The starting design is a nanobody (VHH) modelled against a DUF3861 domain-containing protein from Aeromonadaceae. All structures and effects on binding described here come from prediction, and none from laboratory measurement.

Target sequence: MRGHQYRITIEALADDAPPARTFTATCHDELLGLLERVGTRAPLTADESAAMLTGLKLLGEVAMNHRREAPFSELHPHLGAFIMALKGKARASRDSDAQPE

Starting nanobody: QVQLVESGGGSVQAGGSLRLSCAASGTGVRIGFWGWFRQAPGKEREGVAALATETGVTYYADSVKGRFTVSLDNAKNTVYLQMNSLKPEDTALYYCAAIPEDRSPVSLLFGLAYWGQGTQVTVSA

Predicted structure:
Amino acid sequence: MRGHQYRITIEALADDAPPARTFTATCHDELLGLLERVGTRAPLTADESAAMLTGLKLLGEVAMNHRREAPFSELHPHLGAFIMALKGKARASRDSDAQPE
Amino acid sequence: QVQLVESGGGSVQAGGSLRLSCAASGTGVRIGFWGWFRQAPGKEREGVAALATETGVTYYADSVKGRFTVSLDNAKNTVYLQMNSLKPEDTALYYCAAIPEDRSPVSLLFGLAYWGQGTQVTVSA
Repeated sequence: MRGHQYRITIEALADDAPPARTFTATCHDELLGLLERVGTRAPLTADESAAMLTGLKLLGEVAMNHRREAPFSELHPHLGAFIMALKGKARASRDSDAQPE
Repeated sequence: QVQLVESGGGSVQAGGSLRLSCAASGTGVRIGFWGWFRQAPGKEREGVAALATETGVTYYADSVKGRFTVSLDNAKNTVYLQMNSLKPEDTALYYCAAIPEDRSPVSLLFGLAYWGQGTQVTVSA
């Protein structure tokens, strides 16, 4: 399976914060384009939407890779249910196109 | 390559029942997560029901809980949607979506799934 590699840097905004922390992540999909395309999902703010989408994608990749081992085996199937619930609410949305492929 | 074919749609009167099927075919196909969606004219597409293959974990939208049941025949690589106590509001084009077992179901957030062509369900008052 091919992956897209990213360097993730977390930098605190406080003036005297410790140095930024960096790690690498591999995703099955190109993440930056997906974040741009999906955009803001009300009632969340733009920052909350980006945080949720990034967090879901990164967590989903880890949970997939360990889907047969506890505790990830308990989480992995429920991530799908969560996504279905997000898409089960009626609203105008950028991702409501018929048959995206 | 995965191909999904829905069947079982049709017309019924309110209170009736229908059973939809979605069969997956293709070389090396193993599906890890199945979803049913629907879209009524003039409305947004919505998620209806879903099933995770290995664990049996299910999801149902509030509007269909207690009336619809998702099930799987893994030997036939086919998911079903049993729809009971149908209402005119259930009238829609119903699609299935499938996520391979080696991909996260989070892919559905981005529309990244195999999709069927849909089967029409019409419920008259």

Numbering is sequential along each chain and follows no antibody scheme. The nanobody sits on a largely helical face of the target. In CDR3, V106, L109, F110 and L112 meet a hydrophobic patch that includes target L34, L53, L56, L79 and I83, while R103 forms a salt bridge with target D29. F33 in CDR1, F37 in the framework, and A50 and Y59 in CDR2 surround target M84, and E54 pairs with target R68. Each round makes replacements in the nanobody and is compared with the baseline, the best design so far.

Round 1, Y59F+L112F, ranks worse than the starting design. Y59 in CDR2 lies against target A81, M84 and A85, and L112 in CDR3 against target D29 and L34. The replacements remove a hydroxyl from the first and add bulk to the second. The variant has no reliable pose, so neither change can be traced to a lost contact.

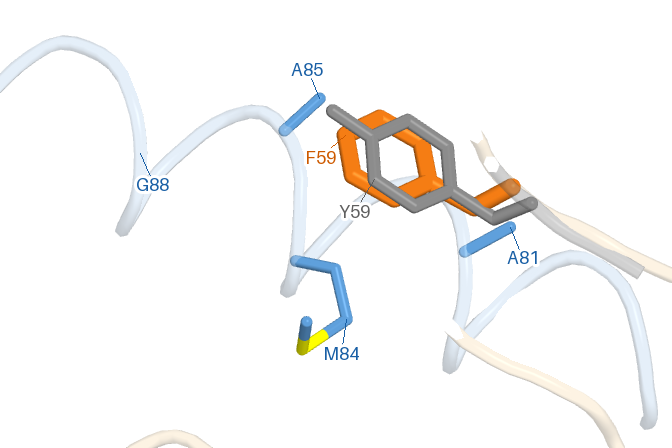
Y59F beside target A81, M84 and A85, with the old side chain gray, the new one orange and target residues blue. Dashes in these pictures mark polar contacts in a single prediction; the text follows the consensus of the predictions, so the two can differ.

In round 2, S104D+P105E+L112G ranks far better. All three lie in CDR3. S104 only grazes the target, whereas D104 forms a salt bridge with target K57 and rests on target G60 and M64, although it also approaches the like charge of target E61. E105 turns the proline's nonpolar contact with target H76 into a hydrogen bond and reaches target L79. G112 gives up the leucine's packing. The new polar pairings plausibly outweigh that loss, though no replacement is tested alone. This variant becomes the baseline.

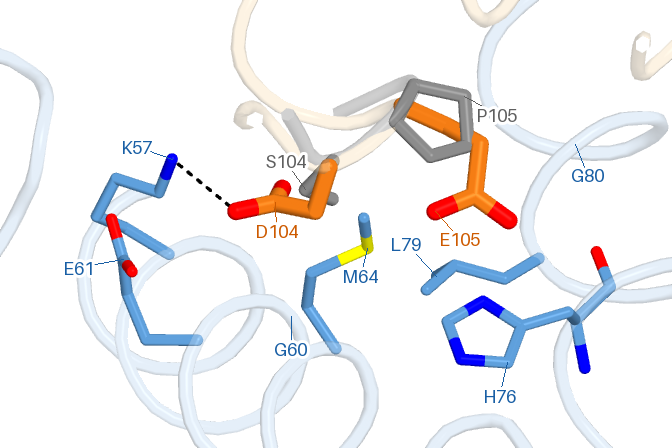
S104D and P105E among target K57, G60, E61, M64, H76 and L79.

Y59D+R103V+F110R, in round 3, ranks far worse. The model cannot place this variant with confidence, so any reason is inferred from the baseline. Valine cannot keep the salt bridge from R103 to target D29. Arginine puts a charge where F110 meets target L31, L34 and L53, beside the positive target K57, and aspartate puts another near target A81 and M84.

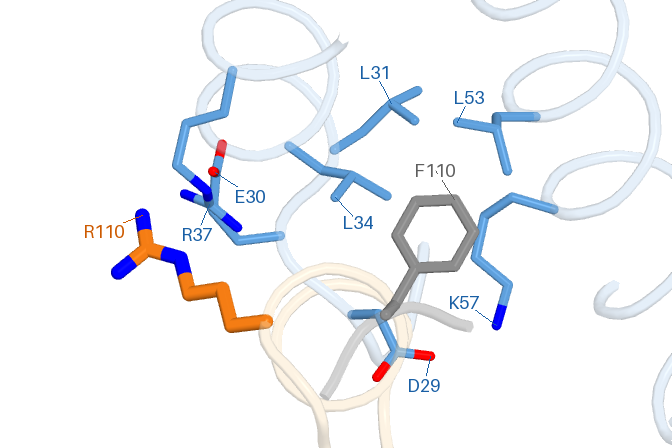
F110R, laid onto the earlier design's pose, near target L31, L34, L53 and K57.

Round 4 brings R103H+S107R, which ranks far worse. The shorter H103 hardly reaches target H28 and D29. R107 takes over the salt bridge to target D29, where S107 donates a hydrogen bond in the baseline. The pose shifts, with F33 leaving target M84 and F37 leaving target K87 and G88. Moving the positive charge along CDR3 seems to preserve the pairing at the expense of packing elsewhere.

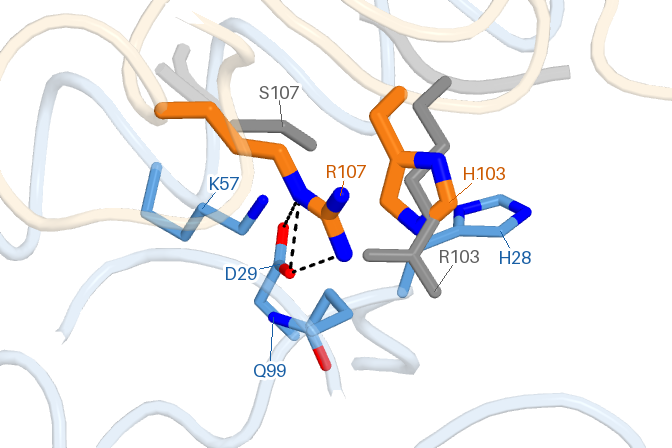
R103H and S107R near target H28, D29 and K57.

With Y59R+G112K, round 5 ranks far worse and yields no dependable pose. Long, positive side chains replace a tyrosine lying on target A81 and M84 and a glycine at the edge of target D29. Lysine might be expected to suit that aspartate, but there are no trustworthy contacts to explain the result.

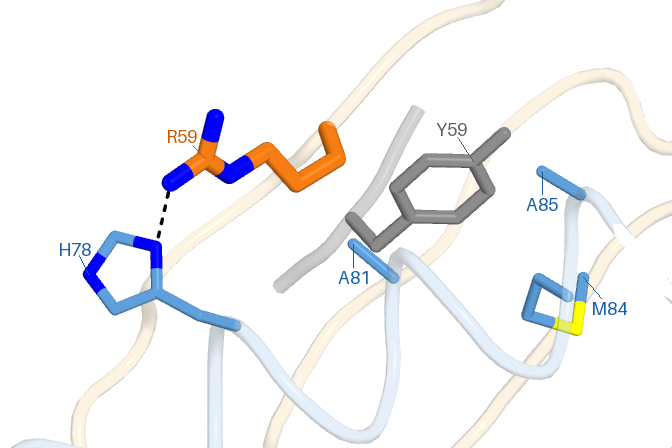
Y59R beside target H78, A81 and M84.

Round 6, E54L+E105W+F110W, also ranks far worse, and its placement is uncertain. In the baseline, E54 in CDR2 forms salt bridges with target R67 and R68, and E105 hydrogen bonds to target H76. Removing both carboxylates while enlarging the ring at position 110 probably costs polar pairing and shape fit together.

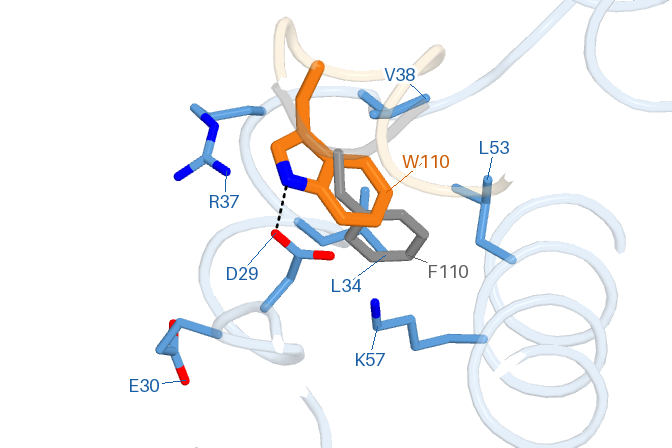
F110W near target L34, R37, V38, L53 and K57.

In round 7, G35P+L108M+F110W ranks far worse. P35 in CDR1 gains packing on target M84. M108 in CDR3 keeps the leucine's contact with target I83 and its backbone hydrogen bond to target K87. W110 turns from target L31, L53 and K57 toward target G33, R37 and V38, and neighboring L109 also leaves target L53. The indole may be too large for the phenylalanine's site, although proline could also strain the binder's backbone.

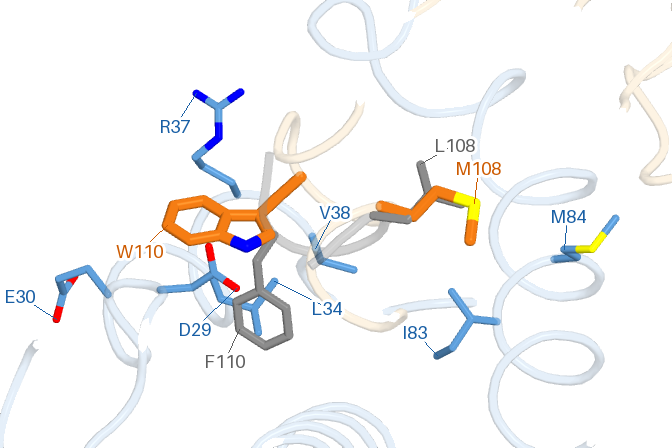
F110W and L108M with target L34, R37, V38, I83 and M84.

D104N+F110L ranks far worse in round 8. Neutral N104 hydrogen bonds to the backbone of target G60 but loses the salt bridge to target K57. L110 retains target L34 and K57 while falling short of target D29, L31 and L53. Both replacements are chemically conservative, yet the lost charge and the less completely filled site could each account for the drop.

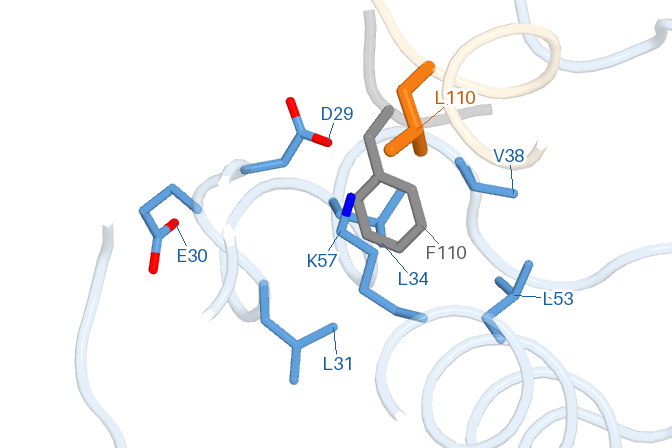
F110L among target L31, L34, L53 and K57.

Round 9 tests D102N+S107R, and the variant ranks far worse. D102 in CDR3 has little contact with the target, while N102 gains a hydrogen bond to target R67. R107 again pairs with target D29, the pose again shifts, and F33 and F37 lose the same contacts as in round 4. Because R103 is intact this time, the repetition points to the long arginine at position 107 as the likely cause.

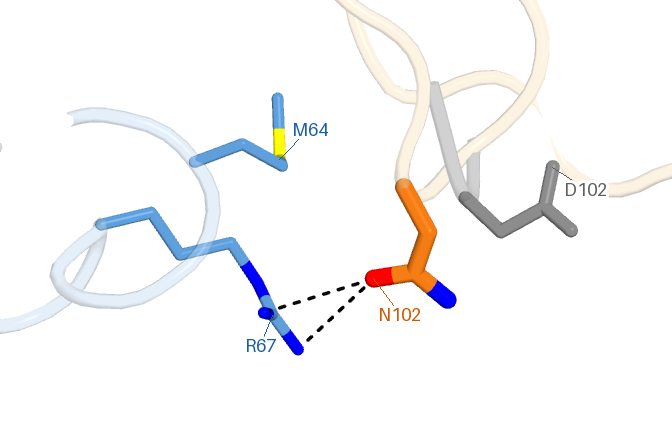
D102N near target M64 and R67.

In round 10, A52F+L108M ranks better. A52 in CDR2 has no consistent contact in the baseline, whereas F52 reaches target H76 and G80. A helical glycine leaves an exposed surface that a flat ring can cover, which may explain the gain. M108 reproduces the leucine's contacts with target I83 and K87, so its own contribution is unclear. Elsewhere, S107 gains a hydrogen bond to target K57, E105 leaves target G80, and D104 nears the like charge of target D29. Both replacements enter the baseline.

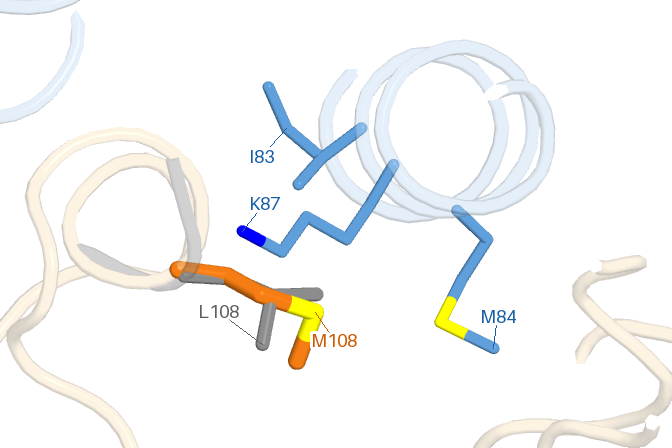
L108M against target I83, M84 and K87.

Round 11, Y59R+E101L, ranks worse. R59 trades the tyrosine's contacts with target A81 and M84 for one with target P77, and F33 slips off target G80. Position 101 in CDR3 only brushes target M64 with either side chain, so the leucine finds little to bury itself against. With E105 and M108 gaining some packing, the contacts give no clear explanation.

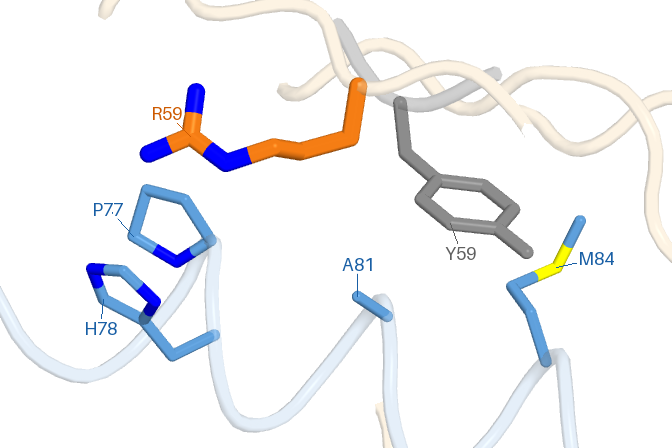
Y59R near target P77, A81 and M84.

R103L+G112Q ranks far worse in round 12. L103 still lies on target H28 but cannot form the salt bridge to target D29. Q112 offers that aspartate a neutral hydrogen bond, which appears to be a poor substitute. F33 and F52 also both lose target G80.

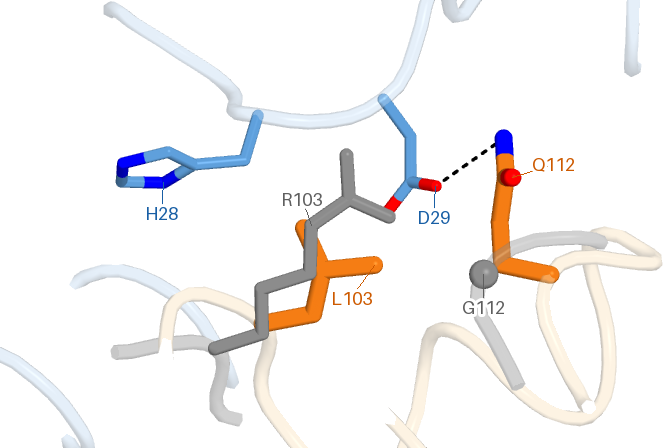
R103L and G112Q beside target H28 and D29.

Round 13 introduces V57S+Y59S, which ranks better. Both positions are in CDR2. S57 keeps the valine's contact with target P77, and S59 keeps target A81 while releasing target M84. No contact is gained, so the improvement is not evident from the interface, though small, neutral, polar side chains may suit this edge. The two serines are carried into the baseline.

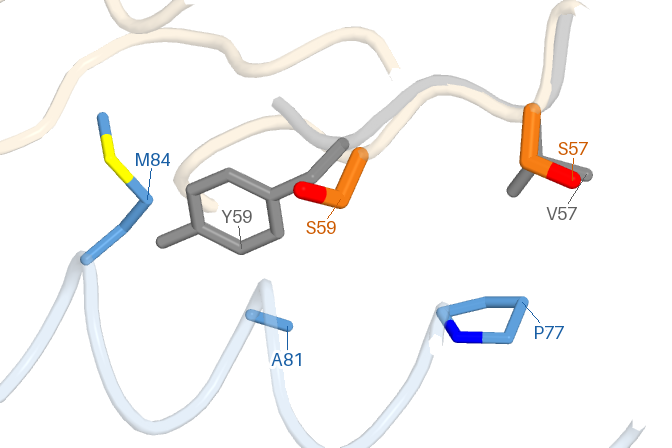
V57S and Y59S beside target P77, A81 and M84.

In round 14, D104Y+V106F ranks far worse, with no convincing pose. Tyrosine removes the charge that pairs with target K57. V106 in CDR3 sits among target L56, K57, L79 and I83, where a phenyl ring is probably too bulky.

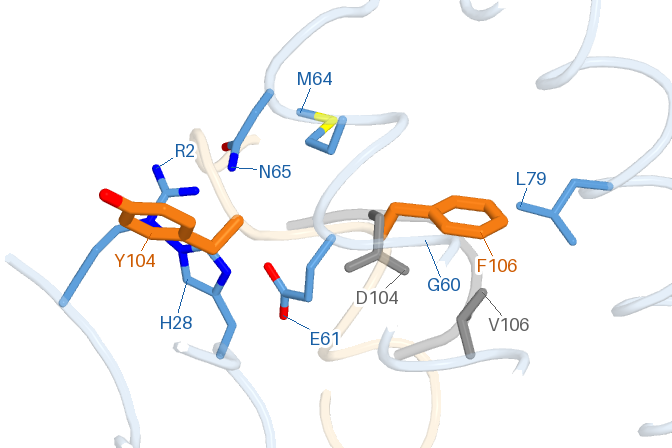
D104Y and V106F, laid onto the earlier design's pose, near target G60, E61, M64 and L79.

F52L+S59D+V106A, in round 15, ranks far worse and likewise lacks a settled pose. Judging from the baseline, alanine would underfill the valine's site, leucine would remove the ring from target H76 and G80, and aspartate would place a charge against target A81. Their effects cannot be separated.

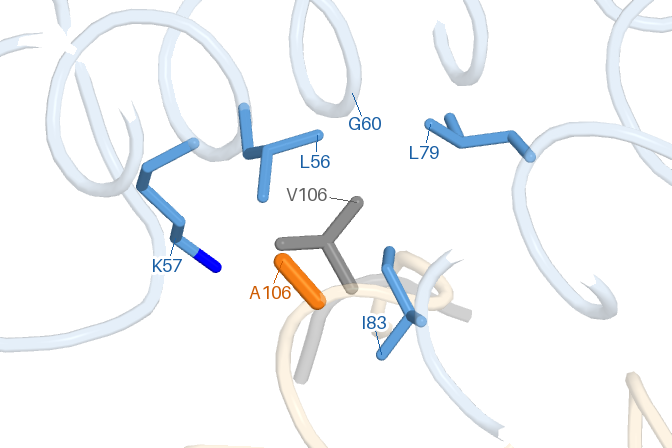
V106A among target L56, K57, L79 and I83.

With A50L+R103Y, round 16 ranks worse. L50 in CDR2 adds target G80 to the alanine's contact with target M84. Y103 lies on target H28 and D29 but loses both the salt bridge and the arginine's hydrogen bond to the backbone of target H28. The pose shifts, taking F33 and F37 off target M84 and bringing F33 and F52 onto target M64. Crowding at position 50, the missing charge, or both may be responsible.

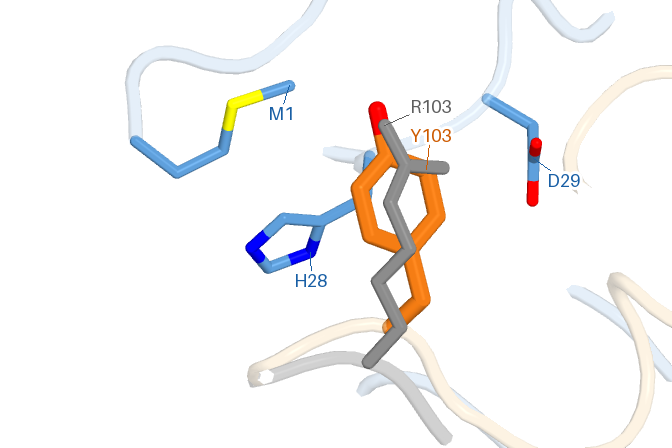
R103Y beside target H28 and D29.

Round 17, S57D+V106L, ranks far worse. D57 keeps the serine's contact with target P77 but gains no charged partner. L106 exchanges target L79 for target G60. Nearby, R103 loses its hydrogen bond to the backbone of target H28, E105 its packing on target H76, and L109 its contact with target L53. These losses suggest that even one extra carbon at position 106 unsettles CDR3, though D57 may contribute.

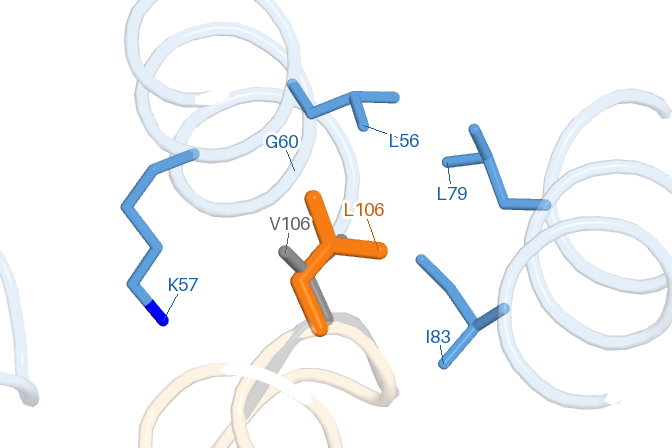
V106L among target L56, K57, G60, L79 and I83.

The best design overall comes from round 13 and carries A52F+V57S+Y59S+S104D+P105E+L108M+L112G. It ranks far better than the start, and its interface is predicted with confidence.

Final nanobody: QVQLVESGGGSVQAGGSLRLSCAASGTGVRIGFWGWFRQAPGKEREGVAALFTETGSTSYADSVKGRFTVSLDNAKNTVYLQMNSLKPEDTALYYCAAIPEDRDEVSMLFGGAYWGQGTQVTVSA

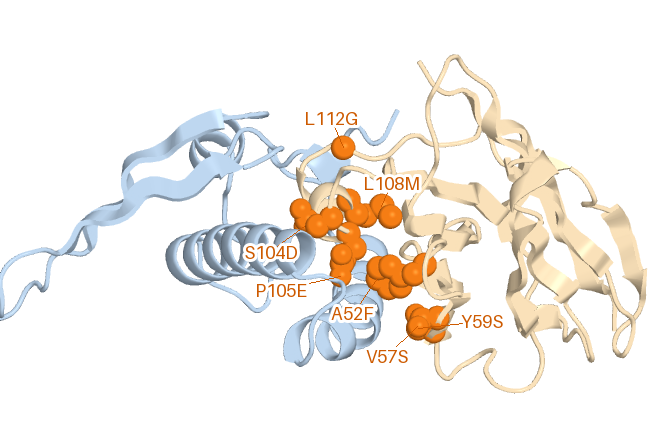
The final complex, with the target pale blue, the binder pale orange and side chains that differ from the start shown as orange spheres.

For this target, the predictions favor a closely fitted hydrophobic CDR3 core bordered by specific polar pairs, with the caution that every replacement was tested alongside others. The core uses valine at 106 against target L56, L79 and I83, and phenylalanine at 110 against target L31, L34 and L53, supported by M108 and L109. Around it, the favored pairings are R103 with target D29, D104 with target K57, E105 with target H76, a small S107 with target D29 and K57, and E54 with target R67 and R68. Along the helix bearing target G80 and M84, the preferred arrangement has aromatic rings at binder positions 33, 37 and 52 and small side chains at 50, 57 and 59, while glycine suffices at 112. The predictions argue against resizing 106 or 110, removing the charge at 103 or 104, placing arginine at 107, and adding charge at 57 or 59.